# Reading a Nanobody Interface on an Aspergillus Hydrophobin

The surface covered here is a mixed one: exposed strand edges and loops, with greasy and aromatic side chains sitting close to acidic ones. It belongs to a hydrophobin from the mold Aspergillus, one of a family of small fungal proteins known for coating surfaces. The binder is a nanobody, a single antibody domain that reaches its target mostly through three loops, CDR1, CDR2 and CDR3.

Target, Aspergillus hydrophobin: MHLKTLLLTLTATLAAAELIEYCPFAQDKTGMLQHPYCCDSYTPSAVTSLAVEGNNCQQLTEPAAKCPNGLGVKCCYTIGPKFICTADGVLEDD

Starting nanobody: DVQLQESGGGSVQAGGSLTLSCTASGLVSGIVQMGWYRQAPGKERELIATIIHRDQIKYKDSVQGRFIITRDNTGDNTKSTVTLQMNRLKPEDTAVYYCNTYDGRRAKDTWGQGTRVTVSS

The two are predicted to dock like this:
């Protein structure tokens, strides 16, 4: 199978499909609005098993199935300098 | 790019009502979240009401039951409008109210210029 042809069949939905990525409300009991982030690593939350703290998180500039470091896109809200992440990004074809 | 037009702010006595409107235009097809924040002098901006997608709605506890957010899902595909009906207004609702949108295709927030709401006792 030609690599160019495989990429076109898998990524043709991307080029023709307008991917949208978004987050649900926080799945911990705060219900905070979350946005998609890529973080370097995650630490378990000290206050709930429904969340992790993201370390060195950066906002996406476009939809992604995975972050550049190979980890999944997480949905996070902030409290001061902390990123609290409670869900995975939702990626949809438009 | 998305452009936001806010309207409906002003002054009202306690117990009154106001309706805020925010119309997004331009590249609006990727907008998956629309909502309202407010900021009183000396305080942090806070989320008041938001709609994710077309039907996931959340309110700040102190406005639940008094404020109603709606999004026009049937109108012109070149614009999206979100409305905040504010009832039984209290002096503590006095703030500048900001419309916010999130474009899930471009991973980008857009903010309105703000509209002032003043509630007198």

Residues are numbered sequentially along each chain as shown, not by an antibody scheme. All structures and binding outcomes below are computer estimates; none has been measured in a laboratory.

On the target, the covered surface includes the strand residues L19 to Y22, the neighboring H35 and P36, the loop residues F25, G31 and L33, and the acidic E18, E92 and D94. In the starting model, the nanobody's CDR2 lies over F25 and L33, while its CDR3 runs beside the strand and reaches the target's H35 and P36. Each design below edits the running best, which at first is the starting nanobody.

## The CDR2 center and the CDR3 strand contact

The first design carries two edits, I52->D in CDR2 and G104->M in CDR3. Predicted affinity is far lower, so the starting nanobody remains the running best. Before the edits, I52 packs against the target's Y22, P24, F25 and L33, and the backbone of G104 hydrogen-bonds with the backbone of E21. Afterward the model no longer places the two proteins together reliably. A charged aspartate is probably a poor replacement for isoleucine among such nonpolar neighbors, but the pair can't be separated.

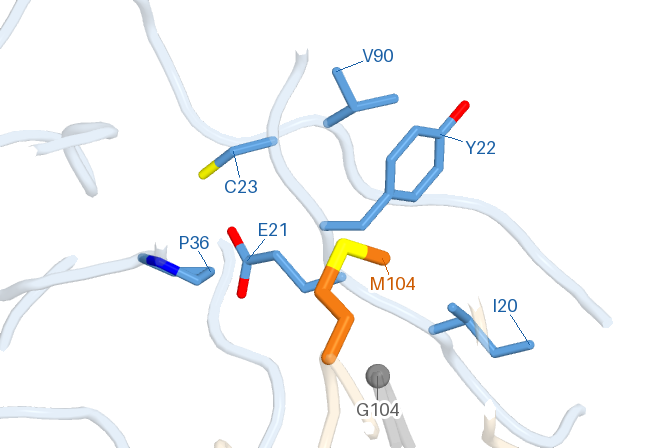
Close-up of G104->M laid onto the earlier design's pose, with the old side chain gray, the new one orange and the target's residues, including I20, E21 and Y22, blue. In every panel, a dashed line is a polar contact in that particular model; the discussion ignores those that don't recur across predictions.

Next come I52->P in CDR2 and R105->D in CDR3. This design is also far inferior by the score and is not kept. R105 begins with salt bridges to the target's E18 and D94 and packing on E18 and I20. Aspartate reverses the charge, so repulsion from those two acids is a likely contributor. Proline at 52 changes the CDR2 center at the same time, and with no dependable model of the complex, the blame can't be divided.

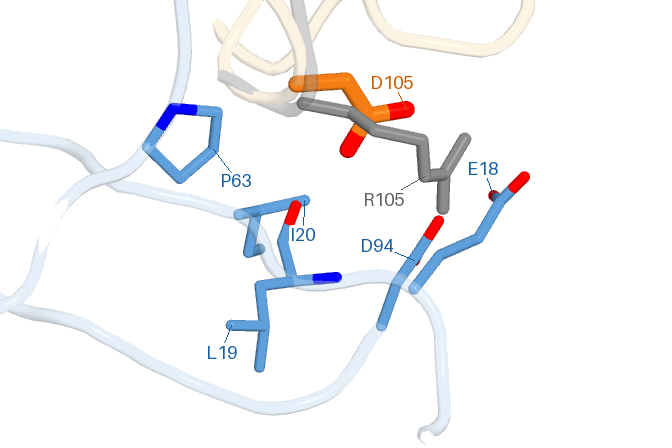
Close-up of R105->D beside the target's E18, I20 and D94.

Another design pairs S29->T in CDR1 with R105->Y in CDR3. It is expected to reduce affinity, and the running best does not change. Residue 29 makes only marginal contact with the target's D94 before and after. Y105 still packs on E18 but loses the contact with I20 and both salt bridges. The contacts alone don't show how much either edit matters.

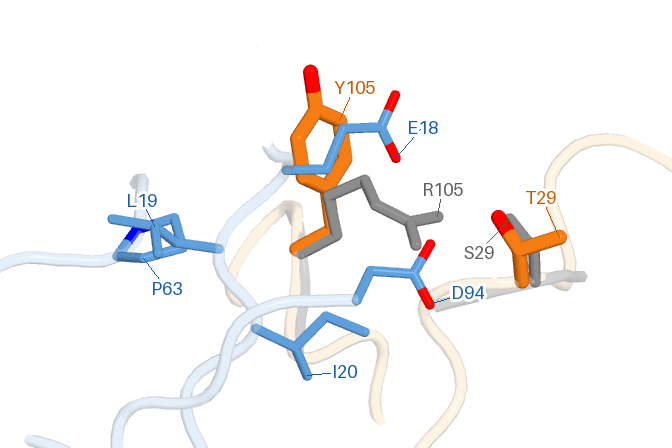
Close-up of R105->Y and S29->T, with the target's E18, I20 and D94 among the residues drawn.

I57->Q is a single edit in CDR2. Predicted affinity is essentially unchanged, and the edit is not carried forward. Both isoleucine and glutamine touch the target's F25 only lightly, which probably explains why swapping a greasy side chain for a polar one makes so little difference here.

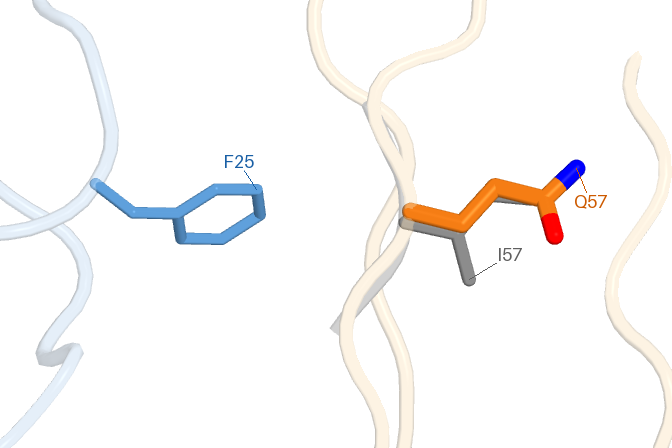
Close-up of I57->Q near the target's F25.

The next design combines S29->N in CDR1 with G104->K in CDR3. Its predicted affinity is far lower, and the starting nanobody is retained. S29 had little contact to lose, whereas G104 had its backbone hydrogen bond with the target's E21. Neither edited residue can be placed with confidence afterward. Lysine adds a long side chain where glycine has none, so crowding is a reasonable suspicion, though the companion edit leaves it unproven.

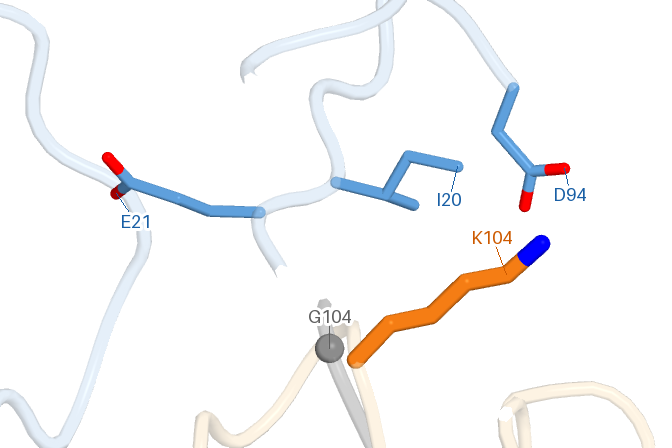
Close-up of G104->K, with the target's I20, E21 and D94.

## CDR3 from the H35 and P36 pocket to the strand

Y102->T changes one CDR3 residue. The design is inferior by the score, leaving the running best in place. Y102 packs on the target's H35 and P36; T102 only grazes H35 and no longer packs on P36. Threonine is much smaller and has no aromatic ring, so the likely cost is lost nonpolar coverage.

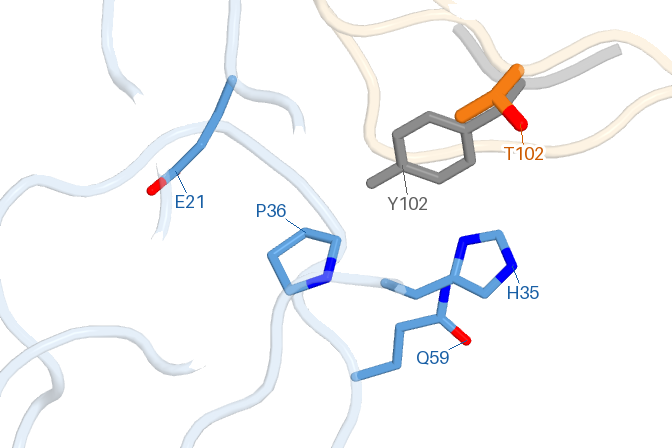
Close-up of Y102->T, with the target's H35, P36 and Q59 among the residues drawn.

G104->N now tests position 104 alone. It is expected to reduce affinity and is set aside. The backbone hydrogen bond with E21 gives way to one from the asparagine side chain to E21's backbone. Elsewhere, the binder's R54 gains a salt bridge with the target's D94, Q56 packs on P24 and Y102 hydrogen-bonds to Q59. In exchange, Y102 loses P36, R105 loses its salt bridge with E18 and A107 loses L60. The new contacts evidently don't compensate in the score, perhaps because even a modest side chain takes up room that glycine leaves free.

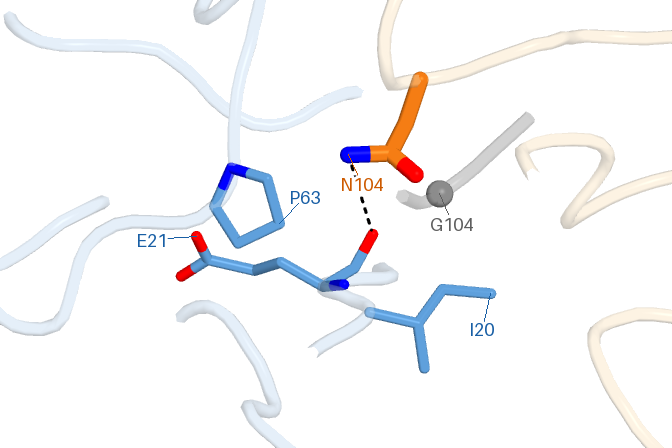
Close-up of G104->N beside the target's I20, E21 and P63.

Y102->H returns to the aromatic position in CDR3. Predicted affinity is lower, and tyrosine stays. Histidine keeps the packing on the target's H35 but not on P36, and the binder's I52 also loses its contact with Y22. Histidine is aromatic too, but smaller and more polar than tyrosine, which may leave this part of the surface less well covered.

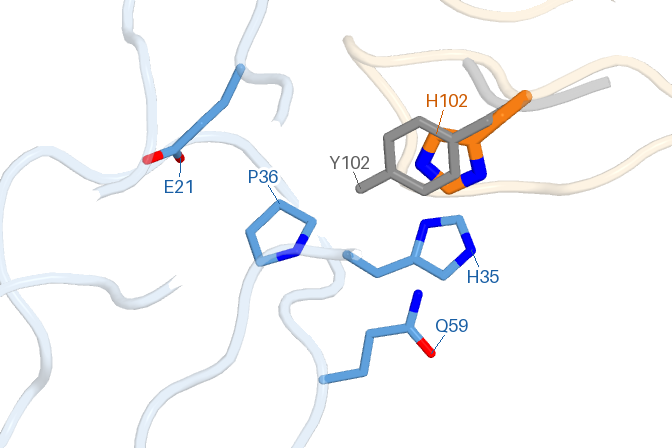
Close-up of Y102->H, with the target's H35, P36 and Q59.

Two CDR3 edits follow together, R105->H and A107->S. The score barely distinguishes this design from the running best, which is kept. H105 still packs on the target's I20 but loses the contact with E18 and the salt bridges to E18 and D94. S107 holds on to L60 and T61 while giving up E62. Losing those salt bridges therefore need not carry a large net penalty, although one edit could be offsetting the other.

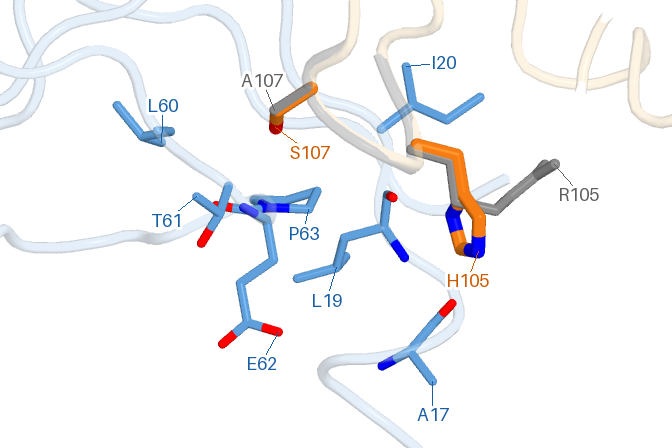
Close-up of R105->H and A107->S, with the target's I20, L60, T61 and E62 among the residues drawn.

## Position 50 and its surroundings

T50->L is a single CDR2 edit. The design is expected to bind less tightly, and it is not adopted. T50 packs on the target's F25; L50 reaches both F25 and L33. Yet the binder's Q33 and I52 lose their own contacts with L33, and Y102 loses P36. The larger leucine may be displacing its neighbors, so a new nonpolar contact comes at their expense.

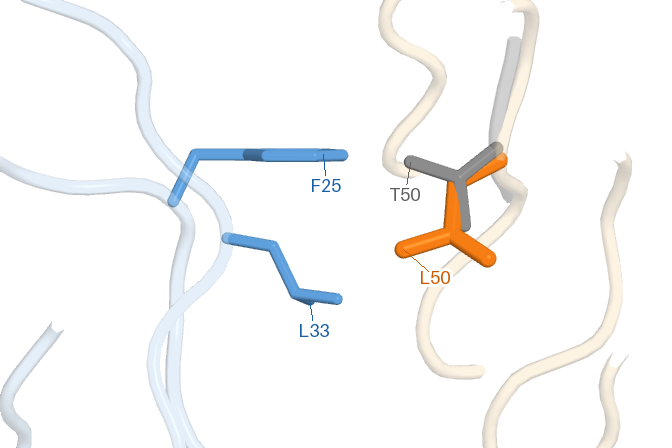
Close-up of T50->L between the target's F25 and L33.

T50->A tries a smaller side chain at the same place. It is superior by the score and becomes the running best. A50 also packs on F25 and L33, while the binder's Q33 gains side-chain hydrogen bonds to the backbones of the target's C23 and Q34, and the framework residue L47 packs on L33. Alanine is nonpolar like leucine but compact like threonine, a combination that plausibly suits this tight, greasy spot.

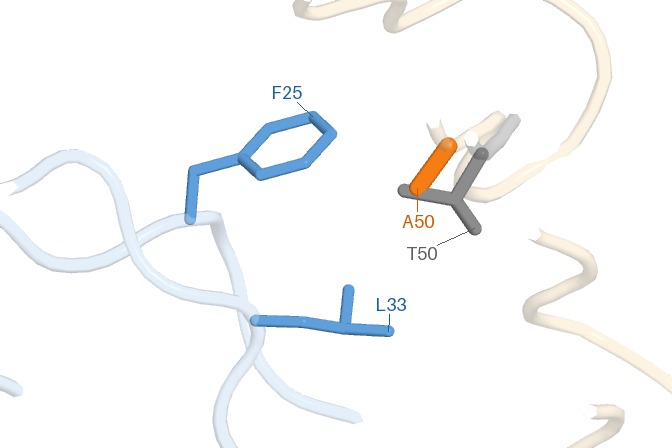
Close-up of T50->A with the target's F25 and L33.

With A50 in place, Y102->D edits CDR3. Predicted affinity falls sharply, and the running best stands. Tyrosine's packing on the target's H35 and P36 is replaced by no reliable placement at all. Aspartate is small, charged and not aromatic, so it is likely to be a poor substitute for a broad ring against proline.

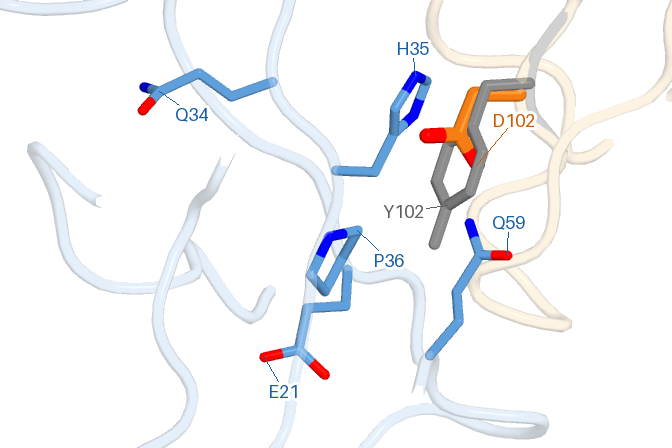
Close-up of Y102->D, with the target's H35, P36 and Q59 among the residues drawn.

K58->T is an edit at the F25 side of CDR2. This design is inferior by the score, and lysine is kept. K58 packs on the target's F25 and G31; T58 keeps only F25, and the binder's Q33 loses its hydrogen bond to the backbone of C23. Threonine is shorter, so it probably covers less of the loop.

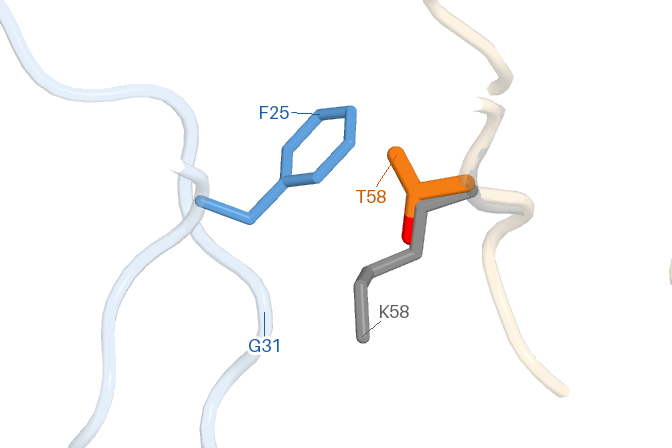
Close-up of K58->T with the target's F25 and G31.

Two edits come next, G30->N in CDR1 and R105->M in CDR3. Affinity is expected to drop greatly, and neither edit is carried forward. N30 gains packing on the target's I20, but the binder's V32 loses its contact there. M105 packs on E18 while giving up I20 and the salt bridge with D94. Since both loops change at once, these shifts don't reveal which edit does the damage, or why the drop is so large.

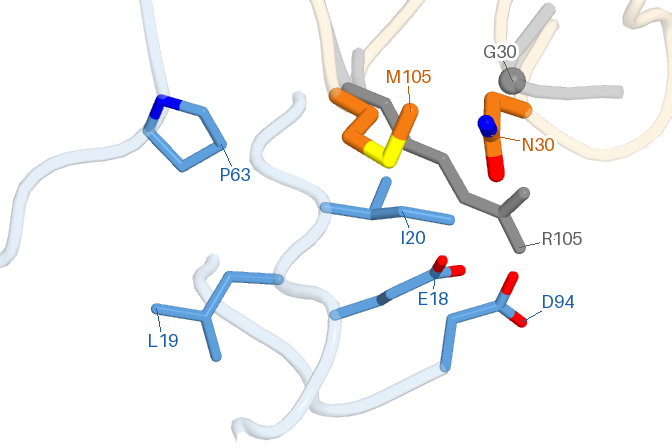
Close-up of R105->M and G30->N, with the target's E18, I20 and D94 among the residues drawn.

## The E92 edge, the strand and L33

H53->R and K58->R both edit CDR2. Together they are expected to enhance affinity, and the design becomes the running best, still carrying A50. R53 keeps the packing on the target's Y22 and replaces a hydrogen bond to E92 with a salt bridge. R58 keeps F25 but not the contact with G31. Opposite charges at R53 and E92 offer a plausible reason for the gain, though R58's share is unknown.

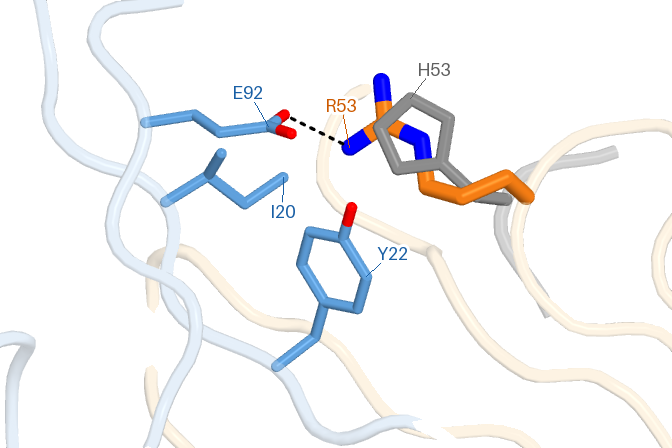
Close-up of H53->R with the target's I20, Y22 and E92.

G104->R brings a long, charged side chain to CDR3. The design is far inferior by the score, so glycine remains. R104 packs on the target's I20 and P63, but the backbone hydrogen bond with E21 disappears. The binder's Q56 gains F25, Y102 gains a hydrogen bond to Q59 and A107 gains Q59; Q33 loses hydrogen bonds to H35 and the backbone of C23, and L47 loses M32. Several added contacts fail to rescue the score, consistent with a bulky side chain fitting badly here.

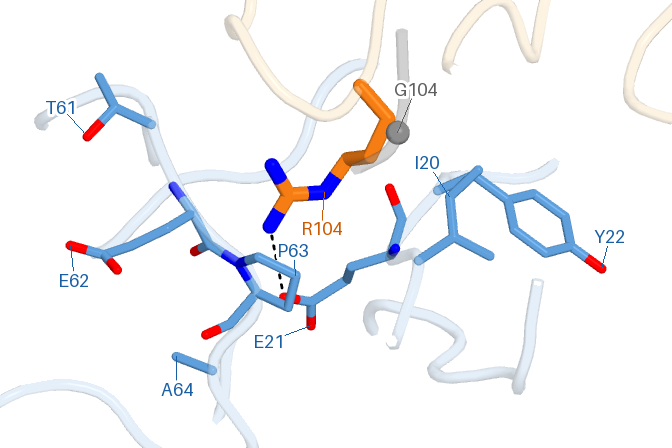
Close-up of G104->R, with the target's I20, E21 and P63 among the residues drawn.

Q33->M edits CDR1. Predicted affinity is higher, and M33 joins the running best. Q33 hydrogen-bonds to the target's H35 and to the backbones of C23 and Q34, and packs on L33. Methionine keeps only the L33 packing. Elsewhere, the binder's Q56 gains F25, while V32 loses I20, L47 loses M32 and R105 loses its salt bridge with E18. A flexible, nonpolar side chain may suit L33 better than a polar one, but the contact list by itself would not have foretold a gain.

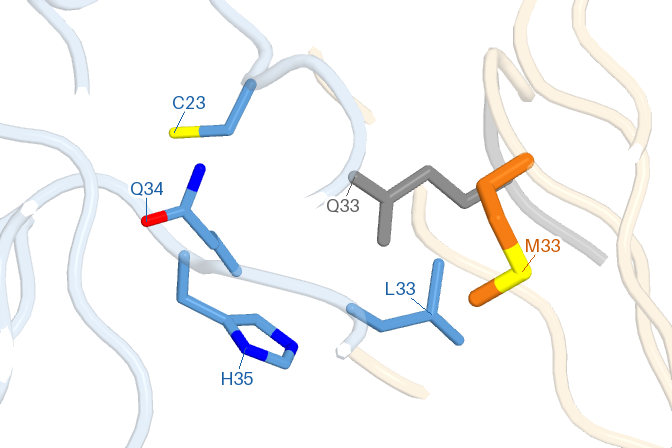
Close-up of Q33->M, with the target's C23, L33, Q34 and H35.

R106->N is a CDR3 edit. It leaves predicted affinity about level, and arginine is retained. Both side chains make only slight contact with the target's T61, so there is little interaction for the edit to change.

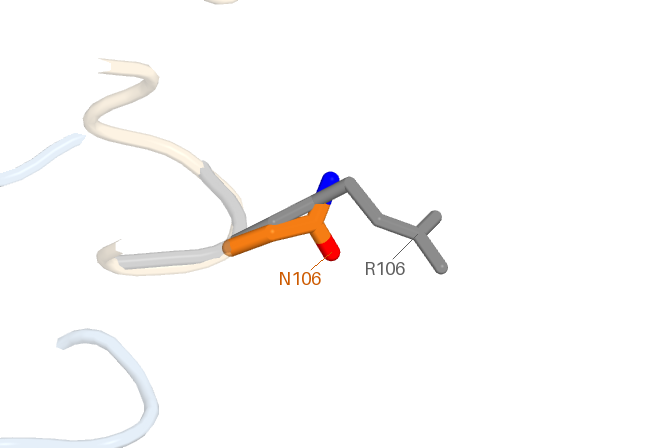
Close-up of R106->N, with no target residue close enough to be drawn.

R53->K revisits the E92 edge. The two designs are nearly tied by the score, and R53 stays. Lysine preserves both the packing on the target's Y22 and the salt bridge with E92, which fits the idea that a long, positive side chain is what counts here.

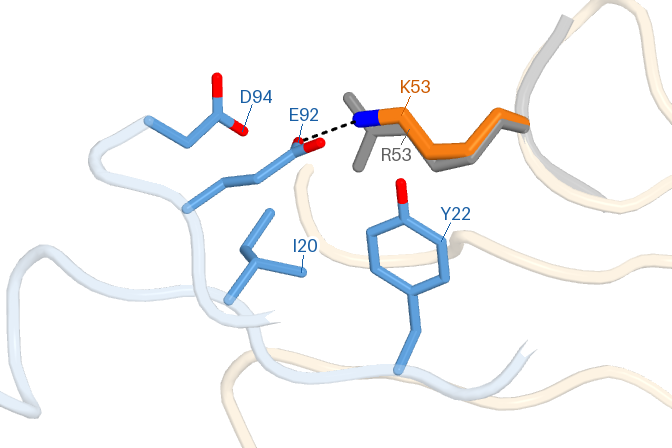
Close-up of R53->K, with the target's Y22, E92 and D94 among the residues drawn.

The overall best is therefore the design carrying Q33->M, T50->A, H53->R and K58->R, and its predicted affinity is far higher than that of the starting nanobody.

Final nanobody: DVQLQESGGGSVQAGGSLTLSCTASGLVSGIVMMGWYRQAPGKERELIAAIIRRDQIRYKDSVQGRFIITRDNTGDNTKSTVTLQMNRLKPEDTAVYYCNTYDGRRAKDTWGQGTRVTVSS

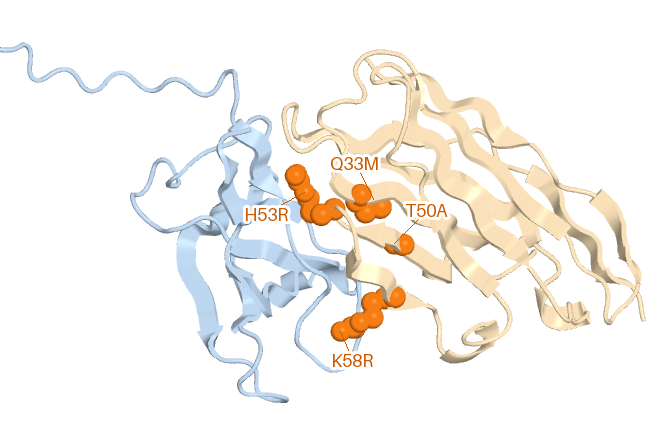
The whole final complex, with the target pale blue, the binder pale orange and the side chains that differ from the start shown as orange spheres.

## What this surface wants from a binder

The predictions favor a nonpolar CDR1 and CDR2 center over the target's F25 and L33. Position 50 wants a small, nonpolar side chain: alanine scores above threonine, and leucine below it. Methionine at 33 outscores glutamine despite losing hydrogen bonds. I52 spans Y22, P24, F25 and L33 in the final model and is worth keeping, although its aspartate and proline replacements were tested only alongside other edits.

At the CDR2 edge, position 53 favors a long, positive side chain facing E92, with arginine and lysine about equal. The step from histidine to arginine came with K58->R, so its separate value is uncertain. At 58, lysine beats threonine, and arginine is acceptable within that improved pair.

In CDR3, position 102 calls for tyrosine's broad aromatic ring by H35 and P36: histidine and threonine score lower, and aspartate much lower. Position 104 favors glycine beside E21. Asparagine and arginine both cost affinity in the model when tested alone, so added side chains are best avoided there, even ones that make new contacts.

R105 deserves more caution. It ends up packed on I20 and paired with D94, but every replacement came with a second edit. Aspartate, tyrosine and methionine appeared in lower-scoring designs, while histidine appeared in one that roughly tied. Arginine is a sensible default, not a proven necessity. Positions 57 and 106, which barely meet the target, tolerated the polar replacements tried and look like poor places to seek large gains.